# Substitutions in a minibinder against a Fibrobacter glycosyl transferase

The site posed a problem of mixed chemistry: a binder had to cover small nonpolar residues, methionine and tyrosine rings while accommodating the acidic side chains around them. The target was a group 1 glycosyl transferase from Fibrobacter sp. UWH4, possibly a single domain of it, and the binder was a helical miniprotein of 86 residues.

Target sequence: MCSLALNPERKYYTCNEILRSDFFKKEWAVPSNEKFKIVSTISFGLWKGVEVIFQAAKILEEAEFNFEWNVIGITADDEKALYSEKMTSFNRNSSNVKFLGRMDSSRLIDQMMSSNLFVQVSRIENSPNTLCEAMLLGMPIIASYVGGTASMMKDGVDGYMYQEGEPYVLAGLIMDCEKNYAKYVGMGKNARVRASQRHNPQNVAQELKRIYESICLSNGHVNDTRV

Starting binder: MAKKKKRSKKLRKKLIKLIPEMYVKLREYKRNGEDEEAKELKAILKALKKQVKDDDKLDREFFDELLEQYLRVKEAYKEKQKRKKR

This is the structural model for those sequences.
Amino acid sequence: MCSLALNPERKYYTCNEILRSDFFKKEWAVPSNEKFKIVSTISFGLWKGVEVIFQAAKILEEAEFNFEWNVIGITADDEKALYSEKMTSFNRNSSNVKFLGRMDSSRLIDQMMSSNLFVQVSRIENSPNTLCEAMLLGMPIIASYVGGTASMMKDGVDGYMYQEGEPYVLAGLIMDCEKNYAKYVGMGKNARVRASQRHNPQNVAQELKRIYESICLSNGHVNDTRV
Amino acid sequence: MAKKKKRSKKLRKKLIKLIPEMYVKLREYKRNGEDEEAKELKAILKALKKQVKDDDKLDREFFDELLEQYLRVKEAYKEKQKRKKR
């Protein structure tokens, strides 16, 4: 839980999360894949993520785009997949979209390292770490344009963002990524620099110290009067 | 009959691939503040989506006209970006 909701007066603070150490040790490189390989994660409780995948995948299949989209976090029998199939008429058992279930960090890293592209499809509150981990690896990224995402990456610099409800944009960005891959690989390198600086444990500790010092200076008299 | 259906299917596939590309361009034009090109591209997109919806009524001449218009919009955008760079 973020303690930003406890800002007592008139200031909001952000505090970057400490990411899993295994992600700092790896650097993504262009994989050798026959199909264009996409990876996404689905957090518990987020229904819209799978629907987004199915909407874009439907367009990609109609365009005869040669892809494999690996979905981590749920299986094809999950309620979210069943509901999304009903809402989109996309076959949840399509050979192009694979539900791989939950994975530990080691297996997740292997999936991301073997993938051409990370697509973030869910709202940030339950999976912001995975976007930041993809940035830290330095892989190509297409991310949902929601409030938290805009604070994590810069559109057109670290990757591209899309709005929920724009499946043609998402499908178009995926196909653009395959066609203009060097551009997206370059943006992934930018993302790695940003994430490495932002999530460095020393920088995070210093930011926490700065936040506590700001609160103490602002609330010094308030704390005294509370007693 | 088979020849007409095969030609219509081939044109439809071109439209399905083109529409996502055009949405990516529209996003770029809006992001870079090129409102005239964005409005023109929106109109082309609307016309193309209508063509895809009416599968049996694909008009090759109309599609070629929309494609030419699209190419002109792309060139106008490129020229505006060149002037901004110096």

All structures and binding effects were computed from modelled complexes, and none was measured. Each mutant was compared with the parent sequence, meaning the best design up to that point.

At the start, the binder used its first helix. Its Ile19, Pro20, Tyr23 and Val24 lay along the target helix that carries Tyr168, Gly172 and Met175. On either side, binder Lys13 paired with target Glu64, and binder Arg27 with target Asp155.

## 1. K17E and R27F

With K17E and R27F, the predicted interaction was undisturbed. Binder Glu17 rested on target Ala63, as lysine had. Phe27 gave up arginine's salt bridge to target Asp155, hydrogen bond to the Met161 backbone and contact with Tyr160, and leaned on Val169 instead. Binder Arg31 picked up Tyr160, so new packing may have offset the polar losses. Neither substitution was kept.

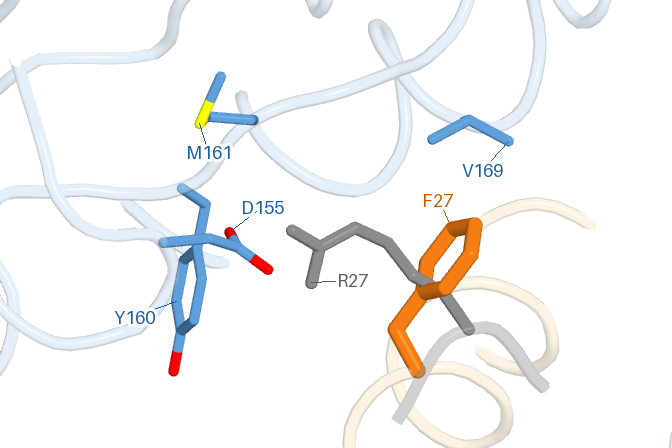
R27F near target Asp155, Tyr160, Met161 and Val169, with the old side chain gray, the new one orange and target residues blue. Throughout, dashed lines are the polar contacts of just the one model drawn; the text counts only contacts that most of the models share.

## 2. K17Q

The K17Q mutant looked like neither a better nor a worse binder than the parent sequence in the model. Glutamine still touched target Ala63 and added a hydrogen bond to its backbone. That bond alone was apparently not enough, and Lys17 stayed.

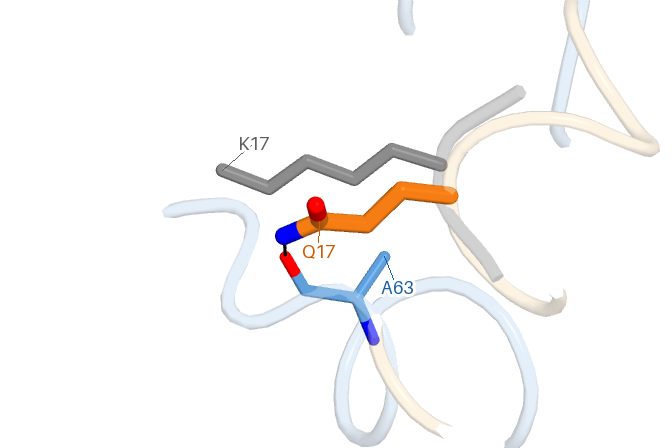
K17Q beside target Ala63.

## 3. K9R and M22I

Together, K9R and M22I raised predicted affinity. Both positions lay in the binder's first helix, and neither touched the target consistently before or after, so their contacts did not explain the gain. An indirect effect on how the helix sat was possible. The pair was carried forward.

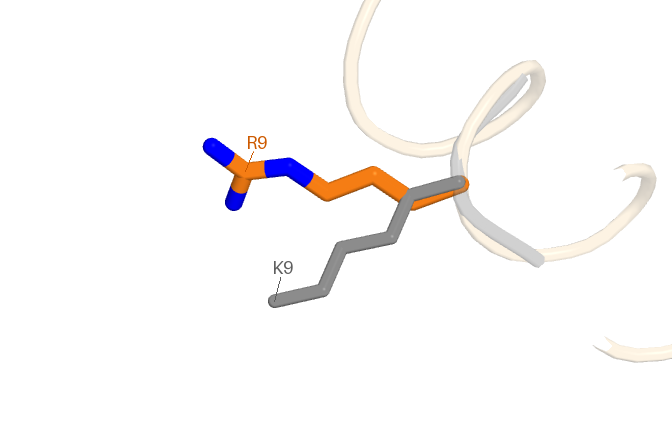
K9R with the old binder laid onto the new pose and no target residue close enough to draw.

## 4. P20L

P20L seemed to help modelled binding. In the parent sequence, binder Pro20 now touched only target Gly172. Leucine kept that contact and also reached Ile59, Tyr168, Ala171 and Met175.

Glycine and alanine leave room on a helix surface, and leucine probably filled this shallow nonpolar hollow better than proline's compact ring. It also restored a backbone NH, which proline lacks, and may have steadied the binder's helix. Leu20 joined the parent sequence.

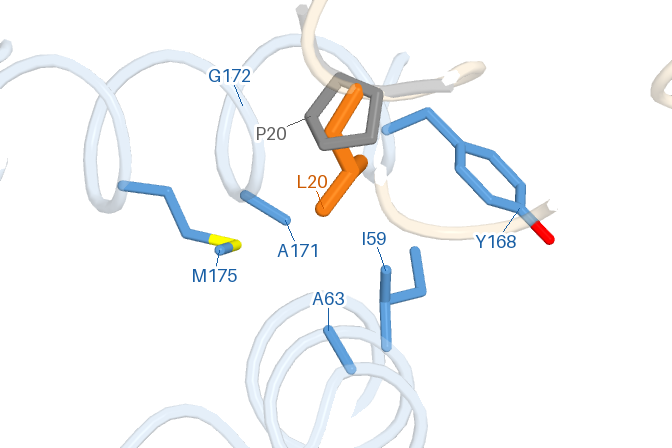
P20L among target Ile59, Tyr168, Ala171, Gly172 and Met175, with the old binder laid onto the new pose.

## 5. K13R and K17R

Due to K13R and K17R, the predicted interaction was reinforced. Binder Arg13 reproduced lysine's packing on target Ala63 and Glu64 and its salt bridge to Glu64. Arg17 kept the Ala63 contact, extended to Met175, and hydrogen-bonded to the backbone of Ala63 and Glu64.

The target's helix ends here, where backbone carbonyls tend to be exposed, and arginine's guanidinium group can serve neighboring acceptors at once. The new contacts pointed toward position 17, but neither substitution was tested alone. Both were retained.

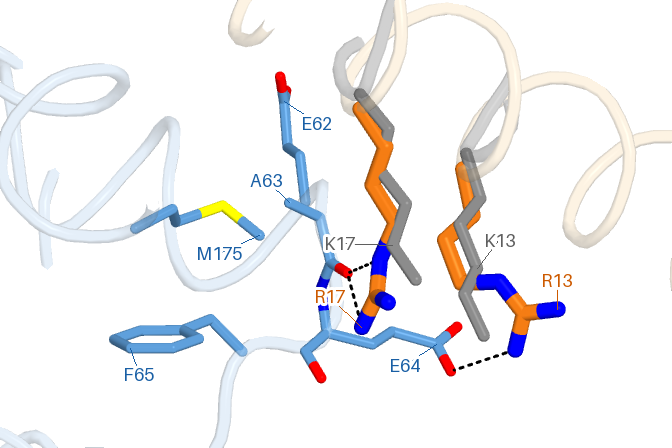
K13R and K17R beside target Glu62, Ala63, Glu64, Phe65 and Met175.

## 6. I19F and E21K

The mutant carrying I19F and E21K was predicted to bind about as well as the parent sequence. Binder Phe19 lay against target Tyr168, as isoleucine had, while Lys21 lost glutamate's marginal contact with target Lys179.

The pose also shifted. Binder Arg9 met target Glu64 as Arg13 stopped packing there, and Arg12 met Glu62. The hydrogen bond to the Ala63 backbone passed from Arg17 to Arg13, and Ile16 left Ala63. These exchanges may have cancelled out, and the pair was dropped.

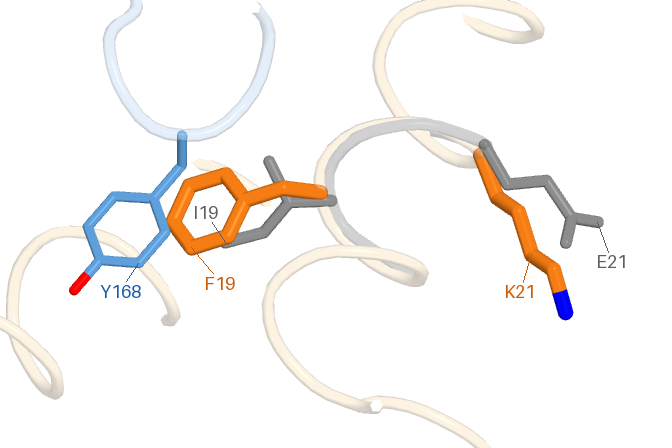
I19F and E21K with target Tyr168, the old binder laid onto the new pose.

## 7. D64Q

D64Q left computed affinity essentially unchanged. It removed a charge from the binder's third helix, where neither aspartate nor glutamine engaged the target, and was not adopted.

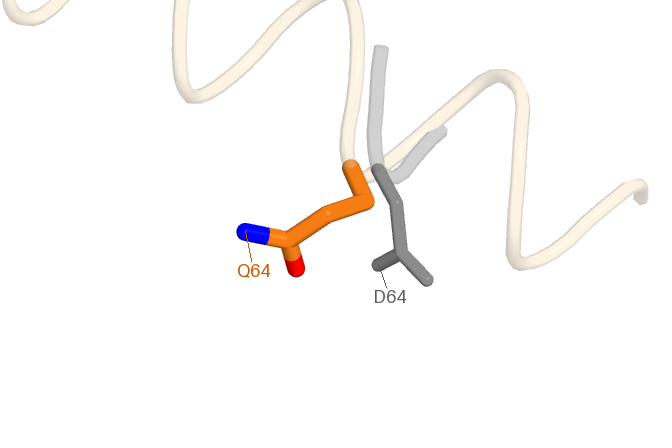
D64Q, with no target residue near enough to draw.

## 8. I16T

I16T seemed not to matter for predicted binding. Binder Ile16 had rested on target Ala63, and the smaller, more polar threonine touched both Ala63 and Glu62. This spot apparently did not require a large hydrophobic group. Ile16 remained.

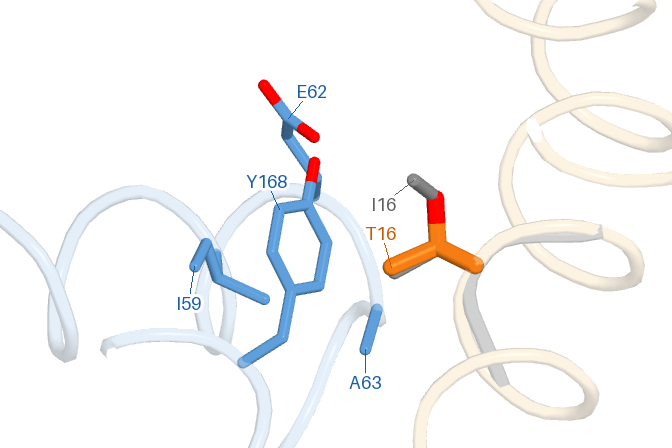
I16T near target Ile59, Glu62, Ala63 and Tyr168.

## 9. R9K

Under R9K, the modelled interaction held steady. Binder Arg9 had by now formed a salt bridge with target Glu64, which lysine only grazed. The bridge thus appeared dispensable, perhaps because it was exposed to water. The reversal also hinted that M22I had mattered more in mutant 3, although the surrounding sequence had since changed. Arg9 stayed.

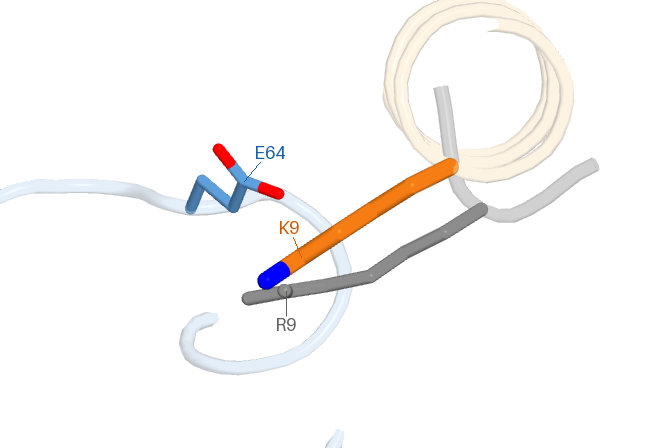
R9K beside target Glu64.

## 10. I16L

The I16L mutant looked level with the parent sequence in predicted affinity. Leucine kept the contact with target Ala63 and added Glu62 and Tyr168. As with threonine, touching more residues brought no evident benefit, suggesting a tolerant position. It was not kept.

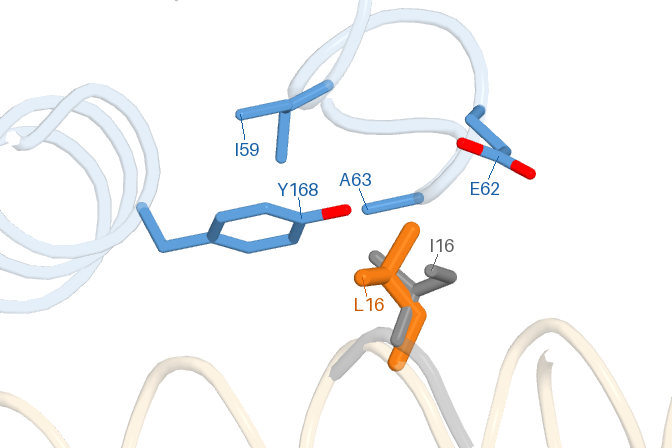
I16L near target Ile59, Glu62, Ala63 and Tyr168.

## 11. Y23E

Y23E raised the binder's predicted affinity. Glutamate packed against target Tyr168 and Val169, just as tyrosine had, and Lys49 from the binder's second helix newly reached Tyr168.

Glutamate's methylene groups can cover a nonpolar surface while its carboxylate faces water. Removing the bulky ring may have made room for Lys49, or the negative charge may have helped position it, though both explanations were inferences. Glu23 entered the parent sequence.

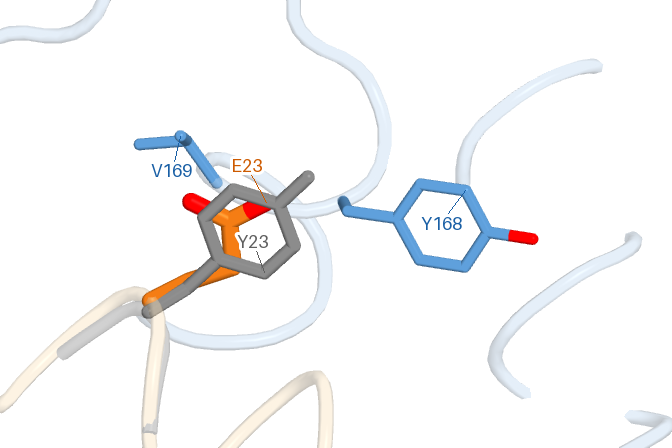
Y23E against target Tyr168 and Val169.

## 12. E40Q

E40Q appeared to have no bearing on computed binding. It neutralized a charge in the binder's second helix, but neither side chain made lasting contact with the target. Glu40 was retained.

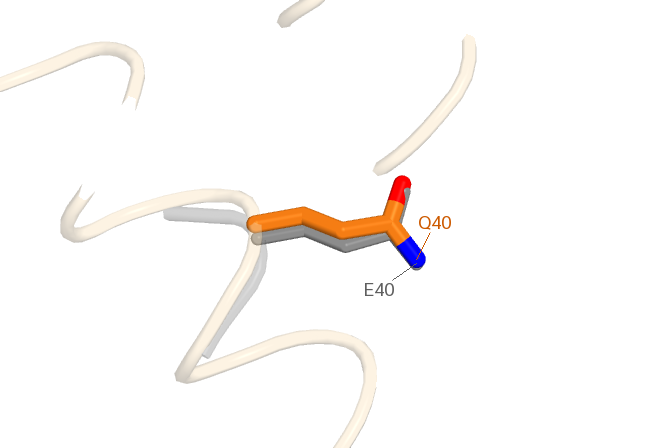
E40Q, with no target residue within drawing range.

## 13. L26K

L26K left the predicted interaction undisturbed. Although position 26 belonged to the binder's interface helix, neither leucine nor lysine engaged the target, which probably explained the indifference to added charge. Leu26 stayed.

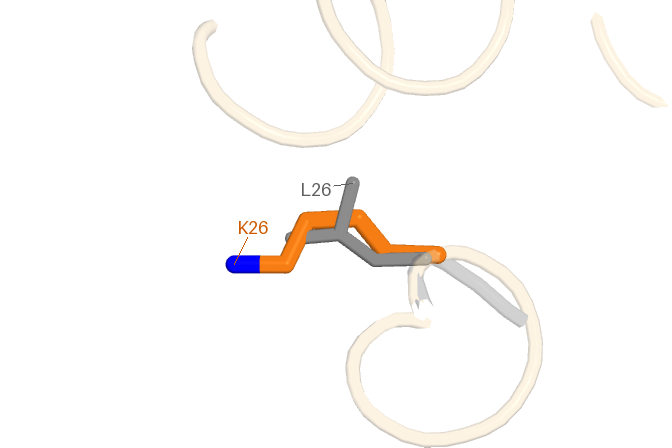
L26K, with no target residue close enough to show.

## 14. G33E and D64Q

The mutant with G33E and D64Q looked comparable to the parent sequence in modelled binding. Position 33 sat in a binder loop and position 64 in its third helix, both without stable target contacts before or after. Neither substitution was carried forward.

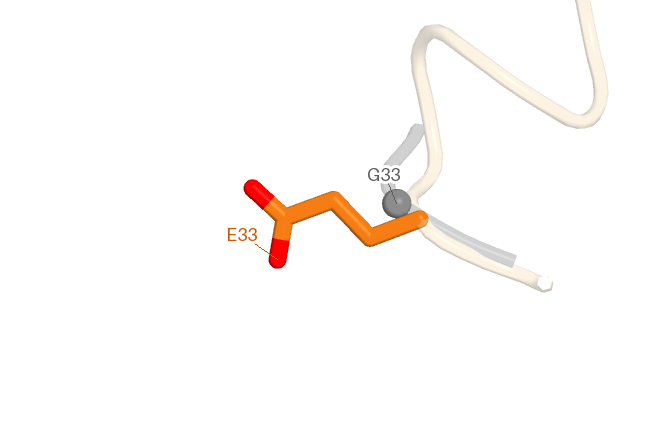
G33E, with no target residue near enough to appear.

## 15. K4E and I16T

Combining K4E and I16T kept predicted affinity where it was. The charge reversal near the binder's N-terminus involved no persistent target contact, and Thr16 again added target Glu62 to the Ala63 contact. The result agreed with mutant 8, and the pair was set aside.

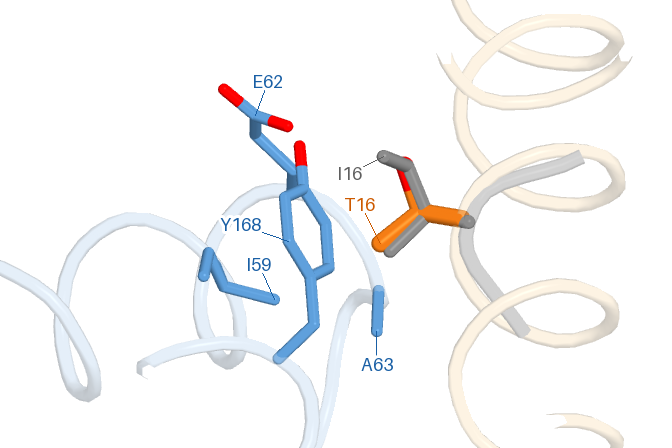
I16T beside target Ile59, Glu62, Ala63 and Tyr168.

## 16. R12N and R31Y

R12N and R31Y seemed to make little difference to modelled binding. Binder Asn12 only brushed target Glu62, where arginine had made a salt bridge, and Tyr31 lost arginine's contact with target Tyr160. Meanwhile binder Arg9 gained a bridge to target Glu64, possibly compensating. The parent sequence stood.

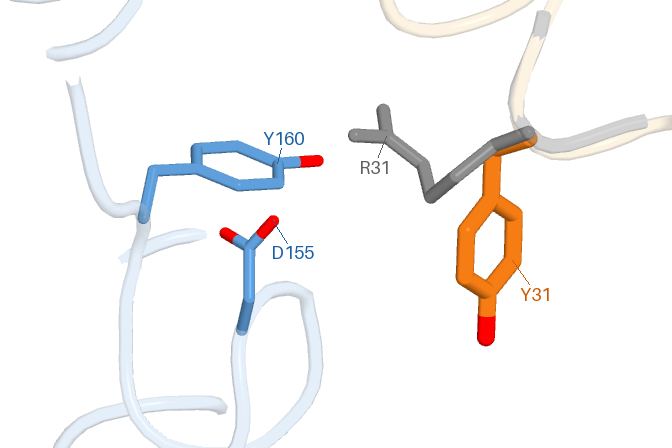
R31Y near target Asp155 and Tyr160.

## 17. D35F

With D35F, the predicted interaction was much the same. Neither aspartate nor phenylalanine at this position in the binder's second helix had a steady target partner, so the ring added no interface packing. It was not adopted.

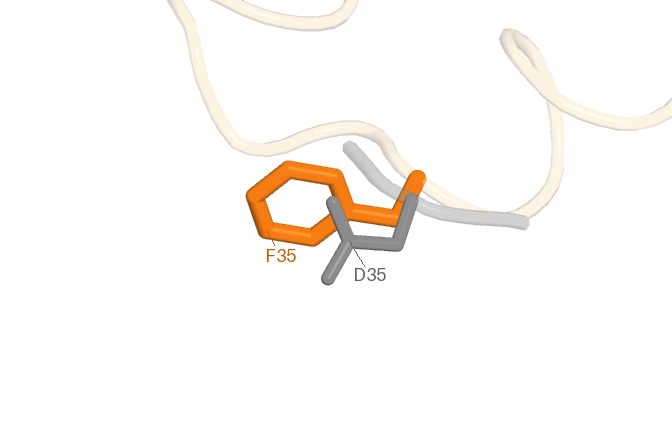
D35F, with no target residue close enough to draw.

## What the predictions favored at this site

The best design was mutant 11, carrying K9R, K13R, K17R, P20L, M22I and Y23E. It was predicted to bind far better than the starting design, and its interface was modelled with confidence.

Final binder: MAKKKKRSRKLRRKLIRLILEIEVKLREYKRNGEDEEAKELKAILKALKKQVKDDDKLDREFFDELLEQYLRVKEAYKEKQKRKKR

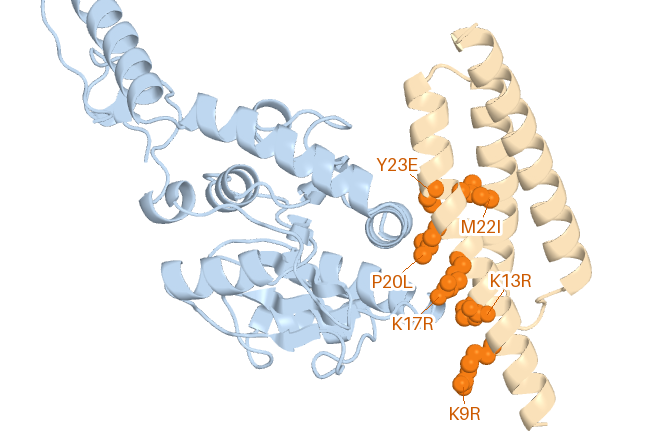
The final complex, with the target pale blue, the binder pale orange and side chains that differ from the start as orange spheres.

The predictions favored a helix with a nonpolar center. Binder Leu20 covered the hollow around target Ala171 and Gly172, flanked by Ile19 on Tyr168 and Val24 on Gly172, Leu173 and Asp176. At position 23, glutamate was preferred to tyrosine, with binder Lys49 joining it against Tyr168.

Long, basic side chains suited the edges. Binder Arg13 and Arg17 were favored as a pair at target Ala63 and Glu64, with Arg17 bonding to the backbone. Binder Arg12 paired with target Glu62, Arg27 with Asp155, and Arg31 rested on Tyr160, although each of these three was replaced in a double mutant without predicted loss.

No mutant was predicted to be clearly worse than its parent, so the evidence on what to avoid came from the residues displaced, chiefly proline at 20 and tyrosine at 23. Extra contacts at position 16 brought no predicted gain, nor did changes of charge away from the interface.